# Fitting a minibinder to a short-chain dehydrogenase

How can one small protein satisfy both a strand's hydrogen-bonding groups and a largely greasy helix face? This site, on a short-chain dehydrogenase from Poribacteria bacterium, presents the two side by side. The starting 65-residue minibinder meets them with two short strands, a helix and connecting loops.

Target sequence: MDILHNNAGVLVIGNVTTISEADWDRSININLKSVYLVSKYAIPAMQKAGSGVIINTSSTAGISGGGGYSVYSASKAGIILLTQCMALDFAEQNIRVNAVCPGPTATSMILASTEDKQRTLNRWADELPIGRAGQPEDIAKAVAYLASEDAEFVTGTAFVVDGGRLLTGIGKRIAVDPN

Starting binder: MSDDPPWFFDVIFVRRRKDGSPPKVEHAPRSGSGTDPLPDLSGEDLSEAIRRIVERAIARLDADD

A model of the two together, with the target as the first chain:
Amino acid sequence: MDILHNNAGVLVIGNVTTISEADWDRSININLKSVYLVSKYAIPAMQKAGSGVIINTSSTAGISGGGGYSVYSASKAGIILLTQCMALDFAEQNIRVNAVCPGPTATSMILASTEDKQRTLNRWADELPIGRAGQPEDIAKAVAYLASEDAEFVTGTAFVVDGGRLLTGIGKRIAVDPN
Amino acid sequence: MSDDPPWFFDVIFVRRRKDGSPPKVEHAPRSGSGTDPLPDLSGEDLSEAIRRIVERAIARLDADD
Repeated sequence: MDILHNNAGVLVIGNVTTISEADWDRSININLKSVYLVSKYAIPAMQKAGSGVIINTSSTAGISGGGGYSVYSASKAGIILLTQCMALDFAEQNIRVNAVCPGPTATSMILASTEDKQRTLNRWADELPIGRAGQPEDIAKAVAYLASEDAEFVTGTAFVVDGGRLLTGIGKRIAVDPN
Repeated sequence: MSDDPPWFFDVIFVRRRKDGSPPKVEHAPRSGSGTDPLPDLSGEDLSEAIRRIVERAIARLDADD
């Protein structure tokens, strides 16, 4: 079984009045069009093999927008719907297609000696319901699951890996009696 | 923030082996240094660049060990 992981990104901060058309087009091309083009050229090899699995990296910003995230959110949301279309288009050819949607994740480049990076990690640990920043390994484990035979009934999904981040955007964490 | 935000293109191609050998993995990194402008990723240039990357990766996966 052959596996493709689409993982490209650029983060351009701004709103629709401040982002240049050049930066807009660059963001769409890298974040969204790359998924289409890689898949266009790779899927024939999966069809020849008789099976395949595609995992597209989106973001929680593709599910819930945020101030200053205009083109980033739009491009990452586009991956989610493109994933659904690809899943439907290629299911009969034994090809599964899913998106992974990471939340705040510490890169391997965050060093303990960097005060700004340590403050970011501490802030995320305080803000995320799970009580810690995400690590690249947290995302990699989700990708491995989606690529595995354990996920044979999983296609077309937006698989969130965010430590509960999306739930905090609707309201503050509230301790409630379950009844 | 910088005028040229860092970008990455880190596509992974995997072929599993039936003999229990470790899977073949091809990595097609185009991670920018963050100081260089992205390659021209306009439609035609982007499409041709990605086609070459993908074809090379698939050819390497298909090569005999």

All structures here are modelled, and every verdict on binding is a prediction drawn from them, not a measurement. Each trial makes replacements in the template, the best design so far.

## 1. R15K and L38Q

We need a binder at least as good as the template: does R15K with L38Q clear that bar? Yes, it is predicted to roughly match it, though the template stays.

On the binder's second strand, lysine grazes target D2 as arginine did. Loop residue L38 lies against target R26 and I30, which polar glutamine lets go, and binder F13 loses target V38. These contacts appear dispensable here.

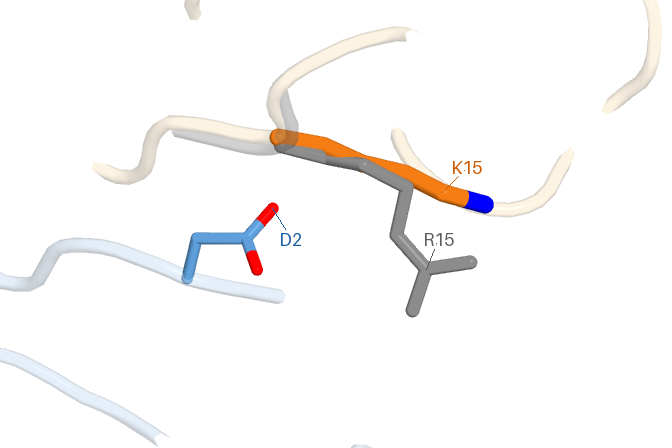
R15K near target D2, with the old side chain gray, the new one orange and target residues blue. The close-ups each come from a single predicted structure, whose polar contacts are dashed; some don't hold up in repeat predictions, and the text doesn't count them.

## 2. P5Y, F8L and F13W

Do P5Y, F8L and F13W damage binding? They do; predicted binding suffers.

Loop residue Y5 trades target V10 for L11, V12 and a hydrogen bond to the I13 backbone. On the first strand, L8 keeps its backbone bond to target G9 but loses the phenyl ring's cover over N7, A8 and G9. On the second, W13 leaves target V38, reaches A42 and A45, and hydrogen-bonds to D2. New contacts need not make a better interface.

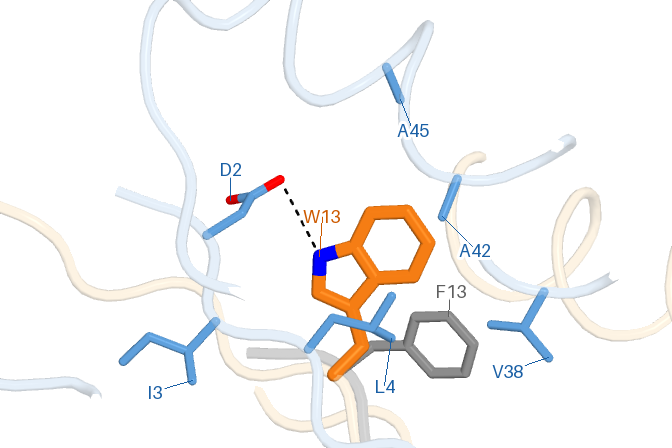
F13W with target D2, I3, L4, V38, A42 and A45.

## 3. P5N, R15Y and I58V

Is a colleague right that P5N, R15Y and I58V weaken binding? Yes, the predicted loss is large.

N5 shifts from target V10 to V12, Y15 only brushes target M1 and D2, and V58 in the helix still meets target A45. Such modest changes do not explain the drop.

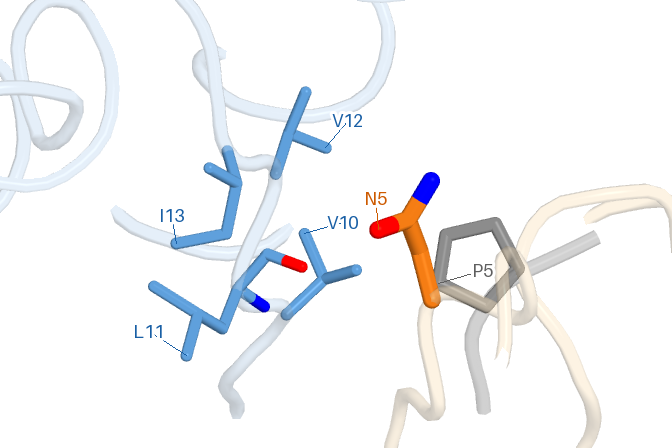
P5N with target V10, L11, V12 and I13.

## 4. F8L and R51W

Are F8L and R51W likely to be harmful? Yes, the prediction is weaker binding.

In the helix, W51 rests on target Y41 as arginine did, and binder I50 joins it there. L8 again loses side-chain contact with target N7, A8 and G9. A flat ring may cover this stretch of small residues better than branched leucine, though F8L is never tested alone.

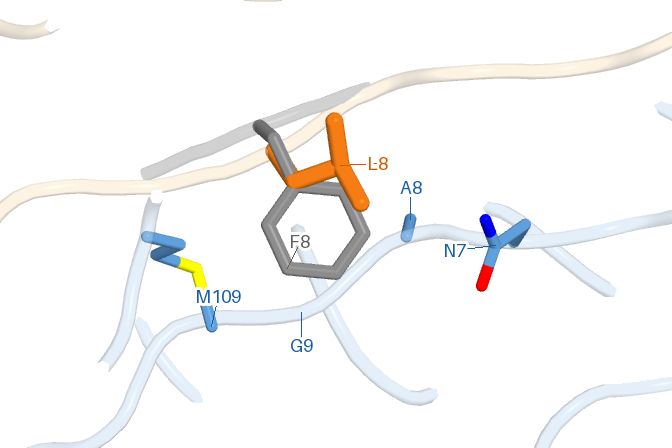
F8L with target N7, A8, G9 and M109.

## 5. F9Y and F13M

Does F9Y with F13M hold level with the template? No, it is predicted to fall short.

Y9, on the first strand, keeps target A8 and S34 but loses V38. M13 keeps target L4 and gains M1, but also leaves V38. Tyrosine's hydroxyl may fit poorly in this greasy spot, and withdrawing both rings from that valine may be costly.

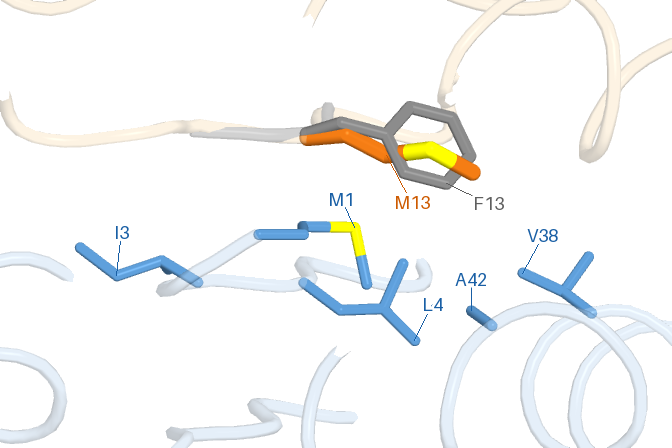
F13M with target M1, I3, L4, V38 and A42.

## 6. F8S and I50T

Does binding suffer with F8S and I50T? It does, and heavily, in the prediction.

S8 retains only the backbone bond to target G9. In the helix, T50 keeps target L37 and V38 but loses S34. Binder F9 and S47 also slip off target V38 and L37, respectively. Small polar side chains probably leave this surface poorly covered.

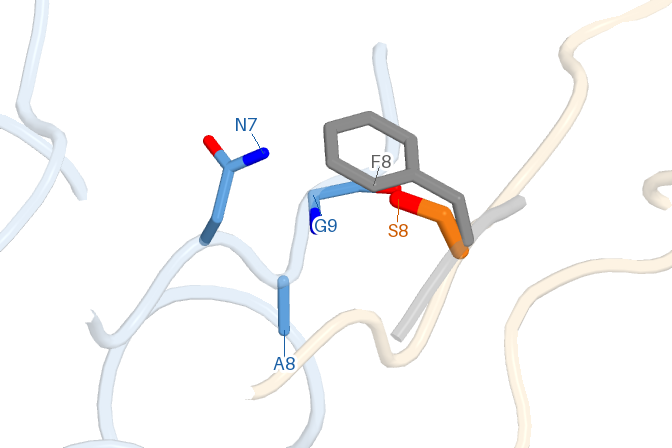
F8S with target N7, A8 and G9.

## 7. P37L and G43A

Would you agree with a colleague who expects P37L and G43A to bind more poorly? The prediction is comparable binding, and the template stays.

These loop positions only skim target R26 and K33, respectively, and neither new residue holds a lasting contact. Binder P5 also leaves target V10. Little seems to depend on these marginal contacts.

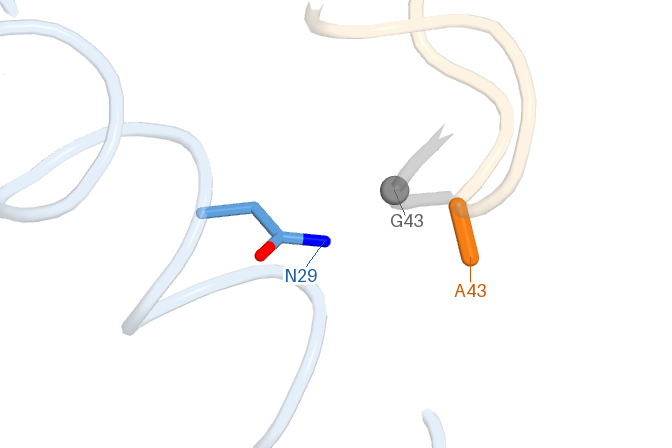
G43A near target N29, with the old binder laid onto the new pose.

## 8. T35D and P39A

Are T35D and P39A likely to do harm? No, they are predicted to help, and this becomes the template.

Neither loop position engages the target beforehand. D35 still does not, but A39 settles against target R26 and I30, and binder D40 forms a salt bridge with R26. Removing proline's rigid ring may let the loop approach, although the two replacements cannot be separated.

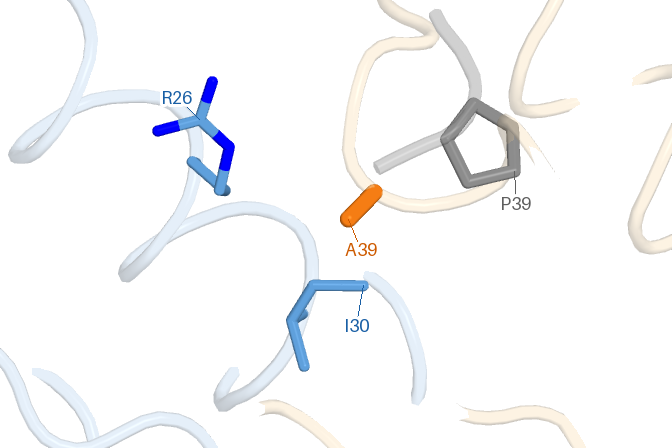
P39A with target R26 and I30, the old binder laid onto the new pose.

## 9. I12P and L41R

Can I12P with L41R meet the new standard? No, it is predicted to fall far short, and the model cannot place the binder reliably.

In the template, strand residue I12 bonds backbone to backbone with target H5, while loop residue L41 just reaches target N29. Proline lacks an amide hydrogen and suits strands poorly, so broken pairing is a plausible cause.

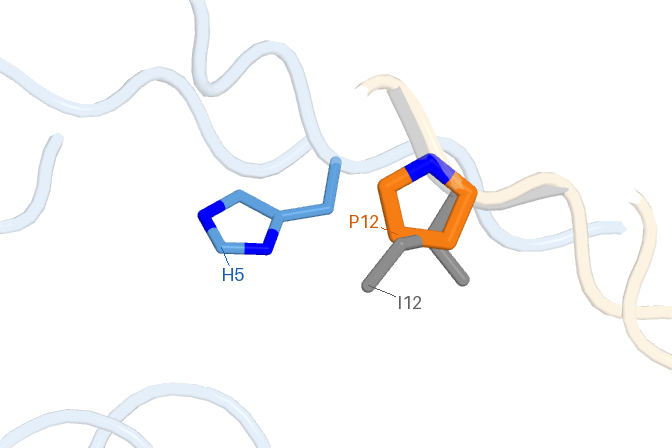
I12P beside target H5.

## 10. R15N and L61F

Do R15N and L61F hurt the interface? They do; predicted binding drops sharply.

Binder R15 now lies against target M1, which shorter asparagine scarcely reaches. F61, in the helix, meets that methionine as leucine did. Elsewhere, binder R16 loses its hydrogen bond to the target A147 backbone, F9 loses target V38, and A39 loses target I30. The spread of losses suggests a shifted fit.

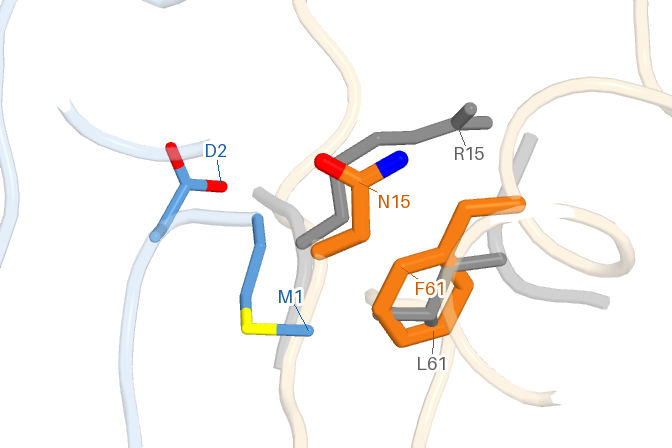
R15N and L61F with target M1 and D2.

## 11. I50V and R51M

A colleague suspects that I50V with R51M binds less well: is that so? Yes, much less well, according to the model.

V50, one carbon shorter, keeps target L37 and V38 but loses S34, as threonine did. M51 still touches target Y41. The binder loop also loses its contact with target I30 and its salt bridge to R26. Isoleucine may be the right size to seat the helix.

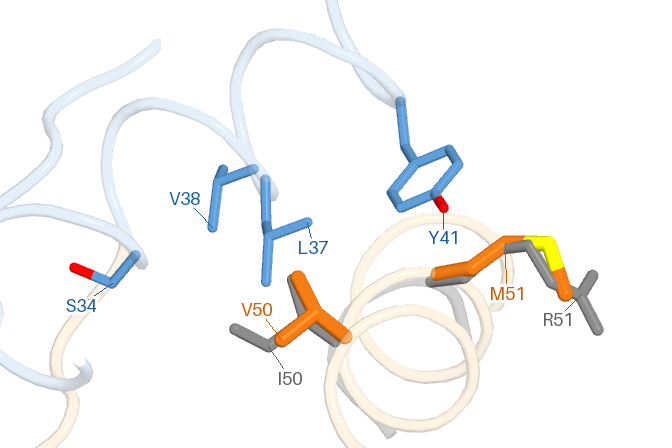
I50V and R51M with target S34, L37, V38 and Y41.

## 12. V14N and A39Y

Should we expect harm from V14N and A39Y? Yes, the predicted harm is large.

N14, on the second strand, keeps the backbone bonds to target D2 and I3 and still touches I3. Y39 meets target R26 and I30, as alanine did. The contacts give no explanation, though asparagine favors strands less than valine and is a poor partner for isoleucine.

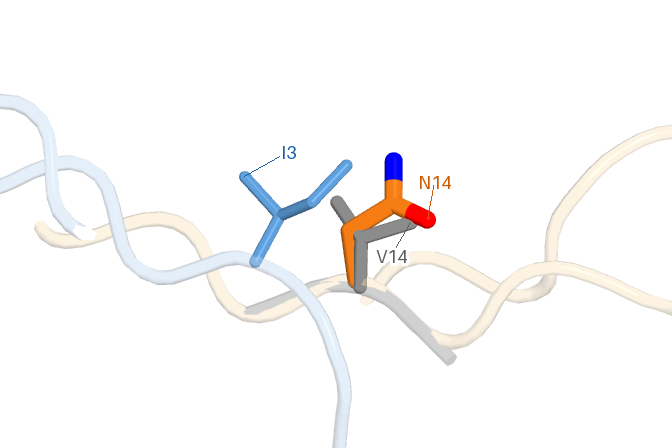
V14N beside target I3.

## 13. A39Y and I50Y

Is A39Y with I50Y at least as good as the template? No, its predicted binding is weaker.

Both tyrosines keep their predecessors' partners, with Y50 on target S34, L37 and V38, but binder F9 loses target S34. The larger ring may crowd F9. Reaching S34 from position 50 is evidently no guarantee, although A39Y may contribute to the decline.

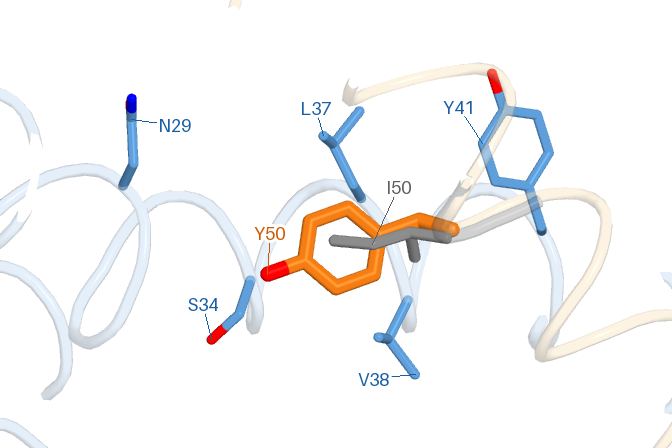
I50Y with target N29, S34, L37, V38 and Y41.

## 14. P5I, I12V and P37G

Is binding damaged by P5I, I12V and P37G? It is not; predicted binding improves, and this becomes the template.

I5 only brushes target V10 and L11, where proline now lay on V12. Binder M1 takes up target V10 and V12 and makes a backbone hydrogen bond to D23. The new valine at 12 preserves pairing with target H5, while G37 stays clear of the target. Binder D40 loses its salt bridge to target R26. Removing two prolines may let the loops resettle, but no single replacement can take the credit.

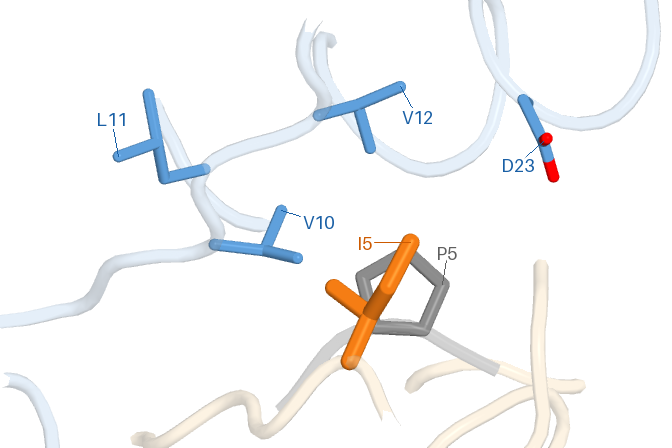
P5I with target V10, L11, V12 and D23.

## 15. V11A and E44A

Is a colleague right to expect poorer binding from V11A and E44A? No, the two designs are predicted to be comparable, and the template stays.

Between the strands, A11 touches target V38 as valine did. Position 44, in the binder helix, stays off the target either way. Neither seems to need its larger side chain.

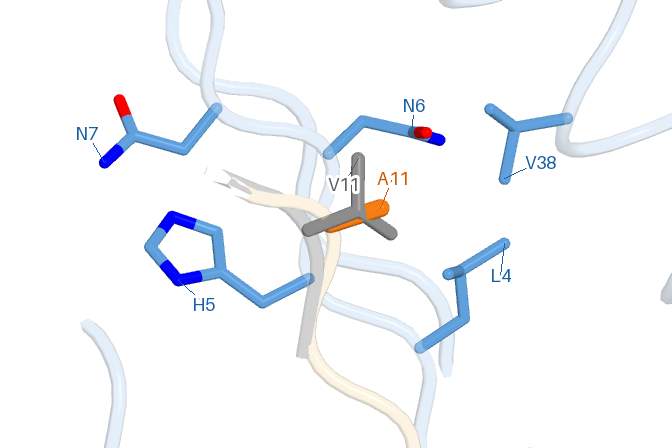
V11A with target L4, H5, N6, N7 and V38.

## 16. L46Y, S47L and V54L

Are L46Y, S47L and V54L likely to be harmful? Yes, predicted binding is far weaker, with no dependable placement of the binder.

In the template helix, L46 contacts target N29 and L37, S47 touches L37 and hydrogen-bonds to Y41, and V54 nestles among V38, Y41 and A42. Enlarging all three probably overfills the space between the helices, and leucine cannot replace serine's hydroxyl.

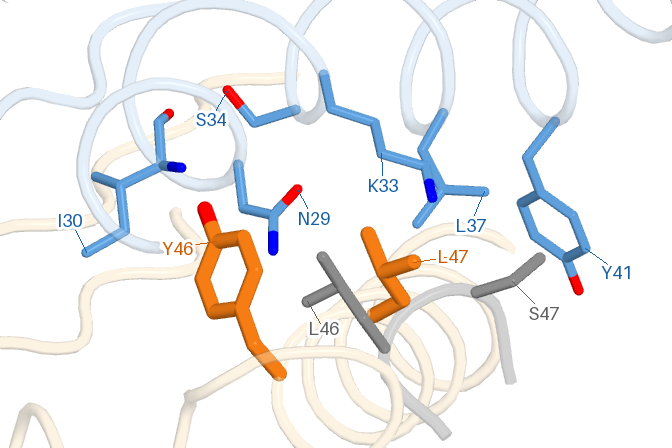
S47L and L46Y with target N29, I30, K33, S34, L37 and Y41.

## What this target wants

The best design comes from trial 14 and carries P5I, I12V, T35D, P37G and P39A. It is predicted to bind far better than the start, with a confidently modelled interface.

Final binder: MSDDIPWFFDVVFVRRRKDGSPPKVEHAPRSGSGDDGLADLSGEDLSEAIRRIVERAIARLDADD

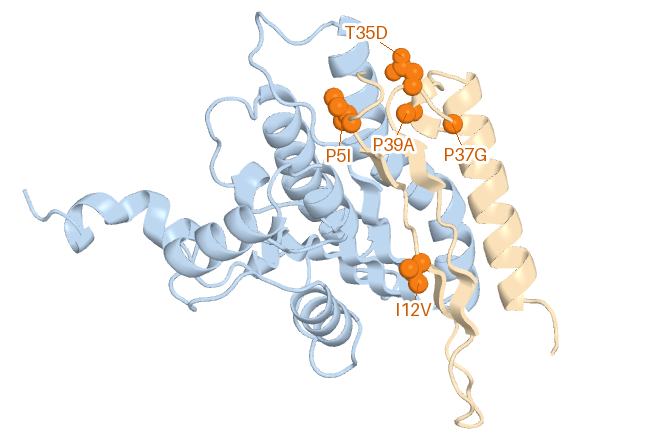
The final complex, with the target pale blue, the binder pale orange and side chains that differ from the start as orange spheres.

The predictions favor backbone pairing from binder positions 8, 10, 12 and 14 to the target stretch from D2 to G9, with valine or isoleucine at 12, valine at 14, and R16 reaching the target A147 backbone. They favor phenylalanine at 8, over target N7 to G9, and at 9 and 13, beside target V38.

On the binder helix, they favor medium-sized hydrophobic residues, L46, I50 and V54, against target L37, V38 and Y41, with small S47 bonding to Y41. In the loops, both improvements come with proline removal. Binder M1 ends up on target V10 and V12, A39 makes a backbone hydrogen bond to target R26, and D35 forms a salt bridge with that arginine despite lying near acidic D23. Positions 11, 38, 43 and 44 look tolerant.

The predictions argue against proline or asparagine in the paired strands, losing the ring at 8, resizing I50 and crowding the helix face. Since every trial combines replacements, each of these preferences remains an inference.